User: The target is an ArsR family transcriptional regulator from Chloroflexota.

Target sequence: MARKTILHRLFSSKARAQLVTALFSDPEREYYMRELARATGQVVGSVQRELDNLEEMNLVVSQRRANAKFYRANRNHYLYQEMKSIVAKTTGADNGVPPVKTP

Starting minibinder: DPIDKTFNFIISIISNAIRIIDEVEDDEDDEDEEDDADDDDDEEVARLILIIFVRAARRMIKQVGDEEQAMRFMKRLEKILRD

This is the structural model for those sequences.
Amino acid sequence: MARKTILHRLFSSKARAQLVTALFSDPEREYYMRELARATGQVVGSVQRELDNLEEMNLVVSQRRANAKFYRANRNHYLYQEMKSIVAKTTGADNGVPPVKTP
Amino acid sequence: DPIDKTFNFIISIISNAIRIIDEVEDDEDDEDEEDDADDDDDEEVARLILIIFVRAARRMIKQVGDEEQAMRFMKRLEKILRD
Repeated sequence: MARKTILHRLFSSKARAQLVTALFSDPEREYYMRELARATGQVVGSVQRELDNLEEMNLVVSQRRANAKFYRANRNHYLYQEMKSIVAKTTGADNGVPPVKTP
Repeated sequence: DPIDKTFNFIISIISNAIRIIDEVEDDEDDEDEEDDADDDDDEEVARLILIIFVRAARRMIKQVGDEEQAMRFMKRLEKILRD
């Protein structure tokens, strides 16, 4: 059996882990559902279900534009900074390359 | 209740992180061993995430205006951290 990722284990859902990774890696970006399904490699039904769960917790918000529904990370959520941190630590952003110092 | 849902999510993350950390100290029962390459890295990440989410839980308890809800949250957090 392939190894479960740390996020999969933490969230108890592969689809949720992958959606959180995509949405909180670039919180300013808007995504539509098929784009998220393609990026995560998950079937649309699973993606829809997890997006609904994330919206119930207000971690993700949606906006309707031109008859399409777009999703983004809720930058005003109580856990916004923590979600960014969990994604940063699990995506290899710290994989041995020294951070570039900026003012 | 969105506040309860958020706290339940925080507790779920904390609980799962503790279980990942505690895998080394599991009971002597024979379990299926999985031969994974980076189990030690998972424990280290789990410890960092635990710290982050415990801090988030404490912040939420401090900010909740309902004293009874804050007390319930505090008891749940203390229980999971004691274990």

All structures and binding effects here are computed, not measured. What do the binder mutations D36E and V45S do?

Model: Predicted affinity is essentially unchanged, so the starting design remains the baseline. Loop position 36 makes no lasting contact with either acidic side chain. In the second helix, V45 rests against target I6, which the smaller, polar serine only grazes. That weakened contact carries no evident cost in this pair.

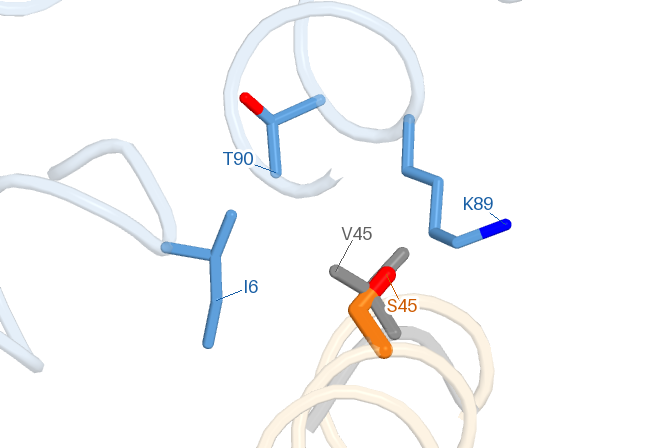
V45S near target I6, K89 and T90, with the old side chain gray, the new one orange and target residues blue. Throughout, dashed lines are the polar contacts of just the one model drawn; the text follows the consensus of the predictions, so the two can differ.

User: What about P2V and T6V, in the first helix?

Model: The pair is predicted to stabilize the complex and becomes the baseline. P2 only brushes target N58, whereas V2 settles against target M57. V6 keeps the threonine's contacts with target H77 and L79 and adds M57. Covering that methionine with nonpolar side chains plausibly outweighs binder I52 losing target K89, though neither valine can be credited alone.

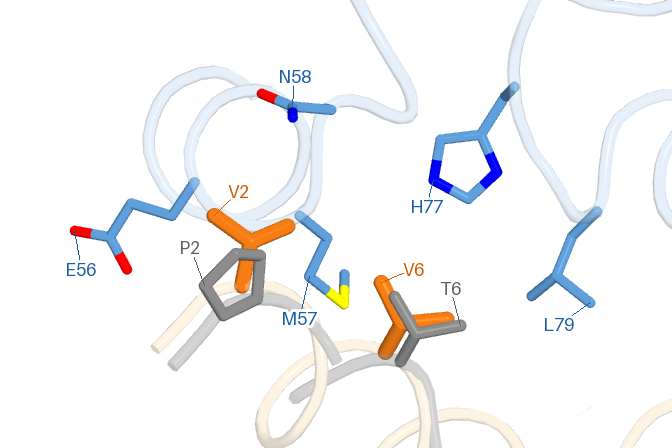
T6V and P2V beside target M57, N58, H77 and L79.

User: How does a variant with V2H and I20S compare?

Model: Predicted affinity is lower, and the baseline stays. H2 leaves target M57 and only skims E56. In the first helix, I20 lies against target I6, R9 and L10, while serine hardly reaches the first two and loses L10. Both mutations give up nonpolar contact, so either could be responsible.

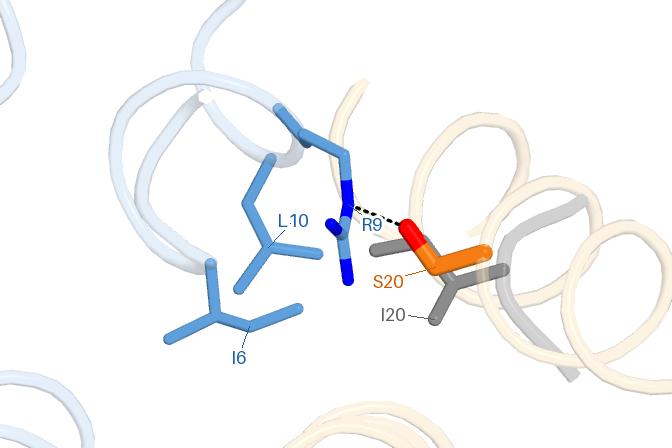
I20S near target I6, R9 and L10.

User: And D41R with V45I, in the second helix?

Model: This variant is computed to be favorable, so both mutations are carried forward. D41 has no stable partner, while R41 lightly touches target K89 and G92. I45 meets target I6 as valine does, perhaps more snugly with its extra carbon, and binder I52 regains target K89. These small shifts do not single out a cause.

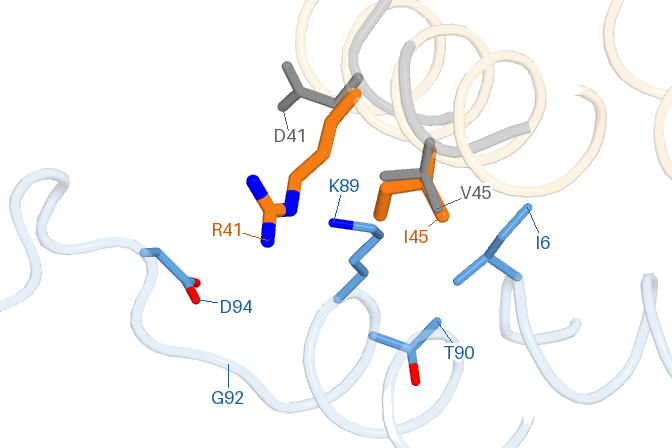
V45I and D41R near target I6, K89, T90 and G92.

User: What happens with F9W and D35E?

Model: Predicted affinity holds about level, and neither is kept. F9, in the first helix, sits in a hydrophobic patch of target F11, M57, L59, L79 and M83. Tryptophan retains these except L79 and adds R16, suggesting room for a larger aromatic ring. In the loop, E35 loses the aspartate's salt bridge to target R3.

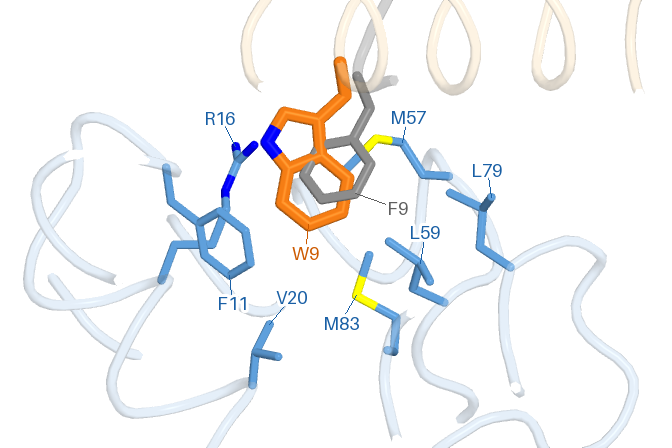
F9W among target F11, R16, M57, L59, L79 and M83.

User: Do E23Q and R41K change anything?

Model: They are computed to be roughly neutral, leaving the baseline in place. Uncharged Q23 gives up the salt bridge to target R9, and K41 lacks the arginine's faint contacts with target K89 and G92. Neither interaction appears essential.

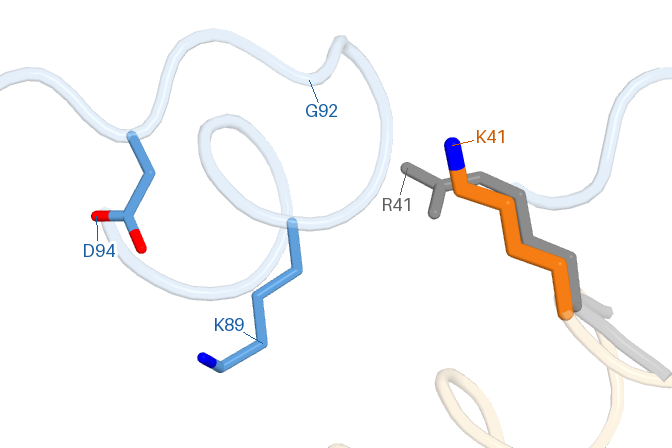
R41K near target K89, G92 and D94.

User: What about V2E, K5L and I13L together?

Model: There is no clear change in predicted affinity, so the baseline stands. E2 shifts from target M57 to N58. L5 still lies against target E56 but cannot form the lysine's salt bridge. L13 adds target L10 to the existing F11 contact. Gains and losses along the first helix may cancel.

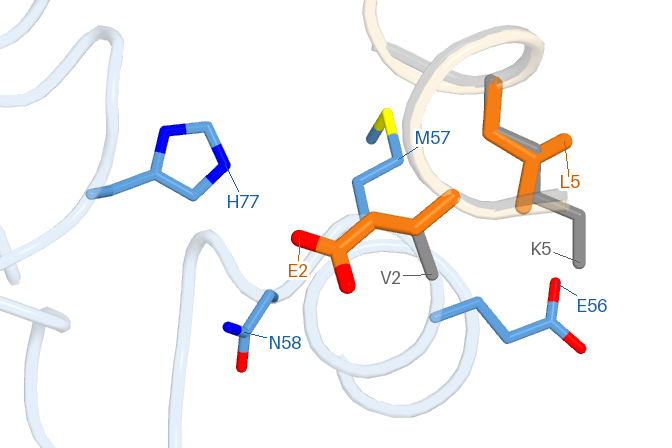
V2E and K5L near target E56, M57 and N58.

User: How do F9T, D39S and R59D fare?

Model: Predicted affinity falls sharply, and the variant is dropped. T9 retains only target M57 from the hydrophobic patch. In the second helix, R59 lies against target Y78, hydrogen-bonds to it and forms a salt bridge with target E82. Aspartate hardly reaches Y78 and carries the same charge as E82. S39 loses just a faint contact with target R3, so the other two mutations are likelier causes.

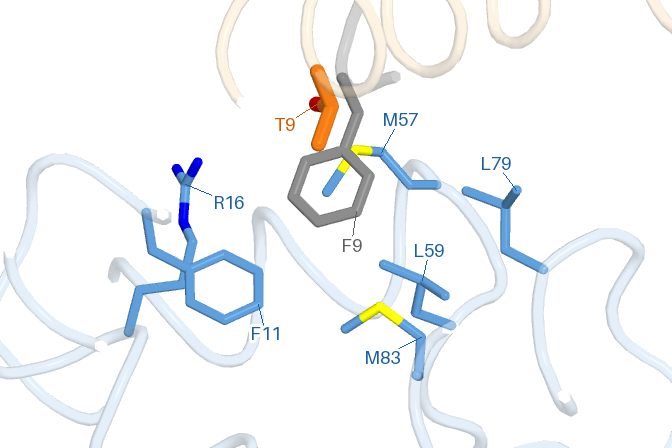
F9T among target F11, M57, L59, L79 and M83.

User: What do I20F and A56H do?

Model: They are predicted to destabilize the complex strongly and are not kept. F20 holds target I6 and R9 but loses L10. In the second helix, A56 sits against target E82, and histidine adds hydrogen bonds to E82 and Y78. Yet binder V2, V6 and I45 each lose a nonpolar contact, suggesting that the added bulk shifts the binder.

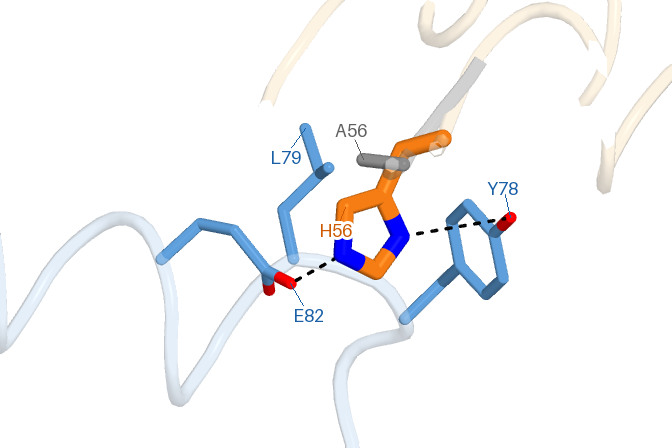
A56H beside target Y78, L79 and E82.

User: And A17N with R59N?

Model: The pair is computed to be unfavorable, so the baseline remains. Position 17, in the first helix, only grazes target L10 either way. Short, neutral N59 loses the hydrogen bonds to target Y78 and the salt bridge to E82. That is the likelier cause, although contacts elsewhere also rearrange.

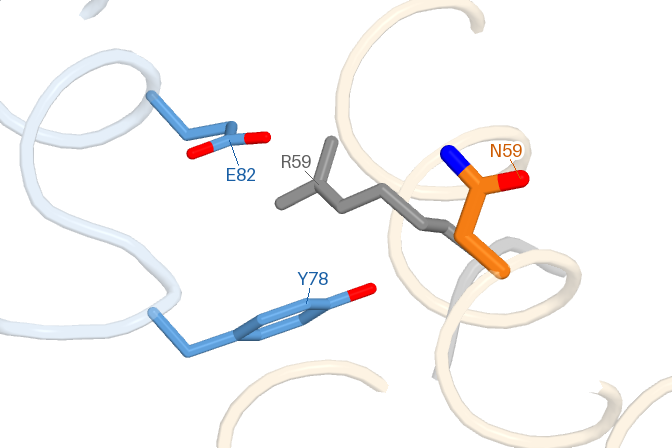
R59N near target Y78 and E82.

User: What comes of D35E, D42Y and M60K?

Model: Predicted affinity falls, and none is retained. E35 again loses target R3. In the second helix, Y42 keeps target I6 and gains T5 and a hydrogen bond to the K4 backbone, but surrenders the salt bridge with R9. Binder I20 also loses target I6. K60 preserves the methionine's contacts with target Y78, so the cost may lie around position 42.

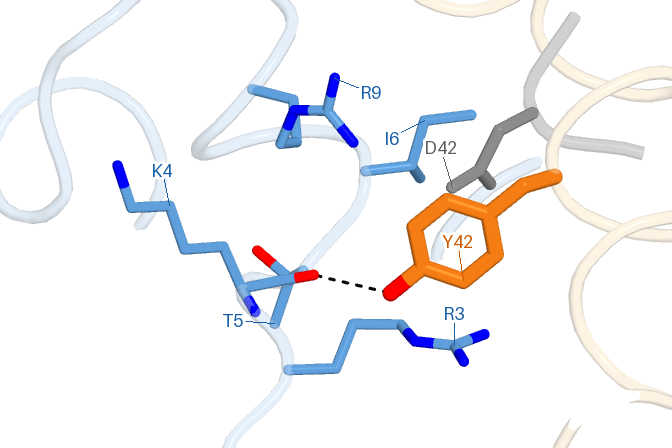
D42Y near target K4, T5, I6 and R9.

User: How about V2S, F9Y and E23R?

Model: Predicted affinity is much lower, and the baseline stays. S2 trades target M57 for a hydrogen bond to N58. Y9 gains target R16 but loses L79 and M83, perhaps because its hydroxyl suits the patch poorly. R23 replaces the salt bridge to target R9 with a like charge, which could hurt more than neutral glutamine does.

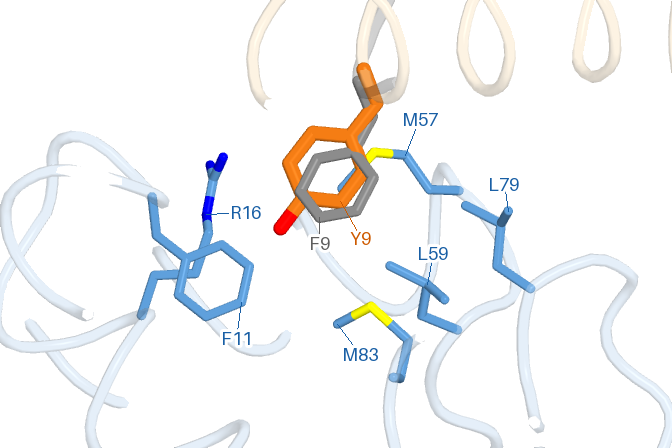
F9Y among target F11, R16, M57, L59, L79 and M83.

User: What is the effect of I13T, D27A and F53L?

Model: Predicted affinity rises, making this the new baseline. T13 touches target L10 as well as F11, though leucine does so too in a variant with no gain. Position 27, in the first helix, stays clear of the target. L53, in the second, keeps target I86 and releases E82. Smaller side chains may let the helices seat better, but the contacts offer no clear explanation.

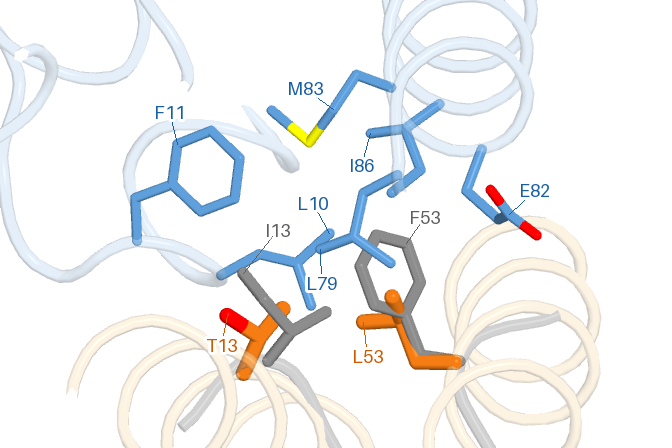
F53L and I13T near target L10, F11, E82 and I86.

User: What about A17M and I20E?

Model: The combination is computed to be highly unfavorable and is set aside. M17 reaches target I6 and L10, but E20 abandons both while forming a salt bridge with R9. Binder N16 also loses its hold on target L10. A charge at position 20 seems a poor substitute for aliphatic contact.

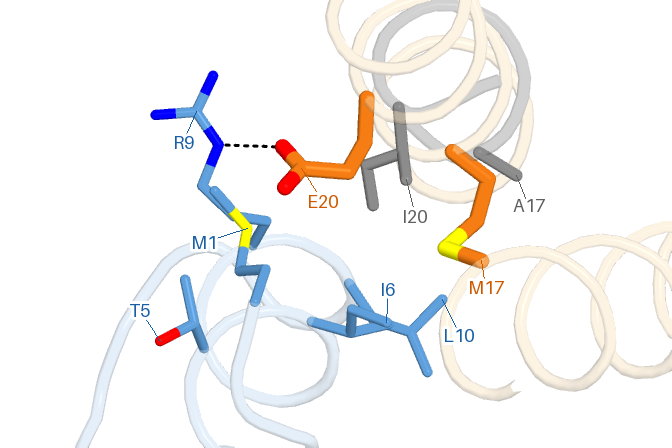
I20E and A17M near target I6, R9 and L10.

User: And F9S with D42N?

Model: These are predicted to destabilize the complex, so the baseline holds. S9 is too small for the hydrophobic patch and only brushes target R16 and M57, while binder V6 loses target H77 and L79. N42 keeps target I6 but forfeits salt bridges to R3 and R9. Both mutations could contribute.

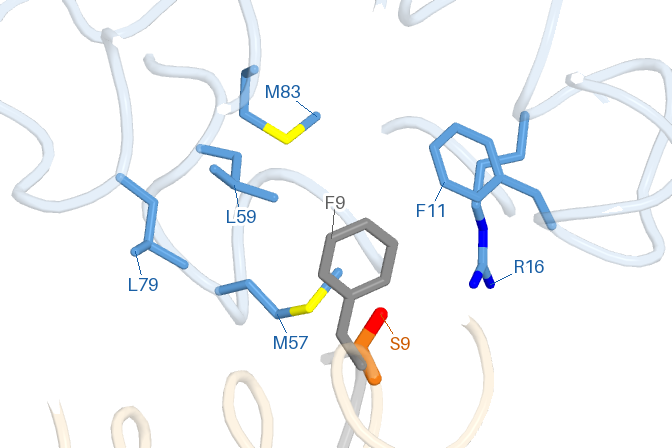
F9S near target F11, R16, M57, L59 and M83.

User: How do A17M, I49T and A56G perform?

Model: Predicted affinity falls steeply, and all three are left behind. M17 rests on target L10. In the second helix, I49 spans target L10 and I86, whereas threonine keeps only I86. G56 makes just faint contact with target L79 and E82, and glycine may also loosen the helix. Their separate effects are unresolved.

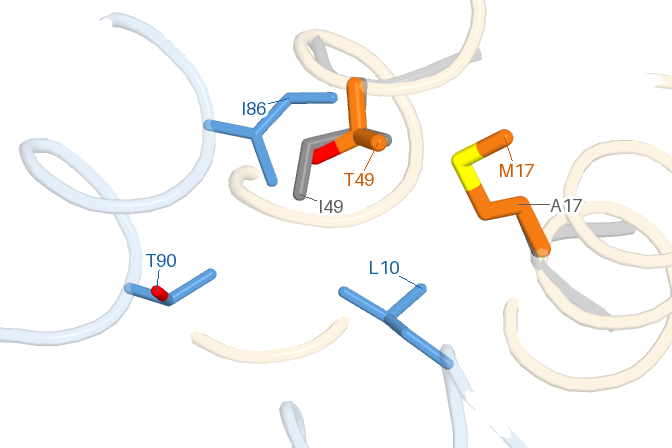
I49T and A17M near target L10, I86 and T90.

User: What happens with N16Q, E23D and I52M?

Model: Predicted affinity is about the same, so the baseline is kept. Q16 still touches target L10 but loses the asparagine's hydrogen bonds to S12 and the L10 backbone. D23 preserves the salt bridge with target R9. M52 keeps target E82 and exchanges K89 for S85 and I86, which may offset the lost bonds.

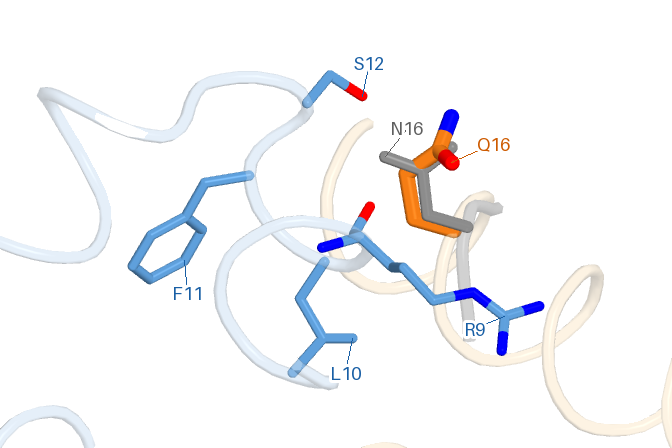
N16Q near target R9, L10, F11 and S12.

User: What do I10F, I20Q and I52Q do?

Model: They are predicted to destabilize the complex severely and are not adopted. F10 meets target L79 as isoleucine does, but binder V6 loses target H77 and L79. Q20 keeps only target I6, and Q52 merely skims target E82, S85, I86 and K89. Replacing two hydrophobic side chains with polar ones probably weakens the grip of both helices.

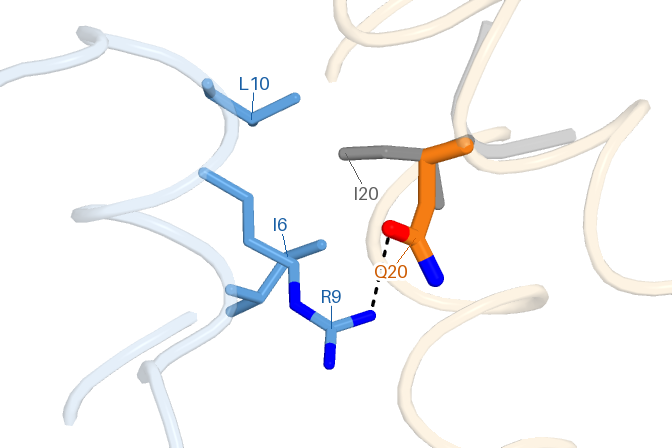
I20Q near target I6, R9 and L10.

User: And R41Q, R59Q and M60R?

Model: Predicted affinity is lower, and the baseline stays. Q41 picks up target A93, but Q59 loses all of the arginine's contacts with target Y78 and E82. R60 still lies against Y78, without the backbone hydrogen bond. As with aspartate and asparagine, the loss at position 59 is a likely contributor.

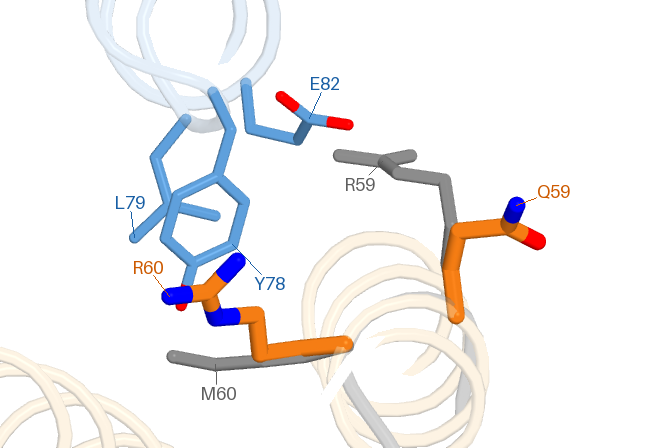
R59Q and M60R near target Y78, L79 and E82.

User: Which design is best overall, and what does this target want from a binder?

Model: The best carries P2V, T6V, I13T, D27A, D41R, V45I and F53L. Its predicted affinity is far higher than the starting design's, and its interface is modelled with confidence.

Final sequence: DVIDKVFNFIISTISNAIRIIDEVEDAEDDEDEEDDADDDRDEEIARLILIILVRAARRMIKQVGDEEQAMRFMKRLEKILRD

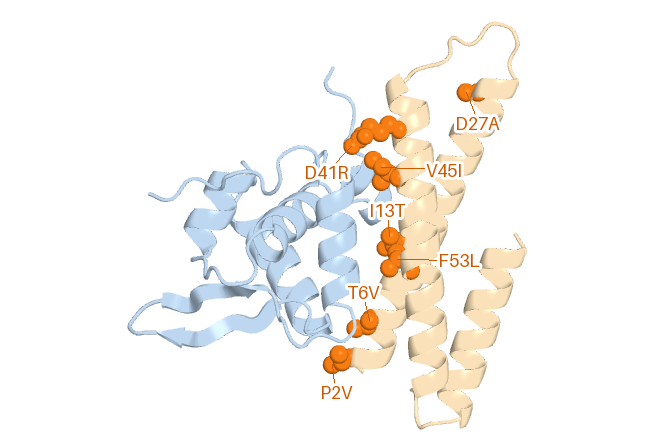
The final complex, with the target pale blue, the binder pale orange and side chains that differ from the start as orange spheres.

The predictions favor a largely nonpolar interface across both helices, though mutations come in groups and individual roles are inferred. In the first helix, they favor valines at 2 and 6 over target M57, phenylalanine or tryptophan at 9 in the patch around target F11, and isoleucine at 20 against target I6, R9 and L10. Threonine suits position 13.

In the second helix, they favor aliphatic side chains at 45, 49, 52 and 53, along target I6, L10, I86 and K89, and alanine at 56. Charge appears most useful at R59, which engages target Y78 and E82, and at D42, beside target R3 and R9. The salt bridges from binder positions 23 and 35 seem dispensable.

The predictions disfavor variants with serine, threonine or tyrosine at 9, polar or aromatic residues at 20, histidine or glycine at 56, or the loss of D42 or R59. New hydrogen bonds and salt bridges tend not to pay when they come at the expense of nonpolar contact.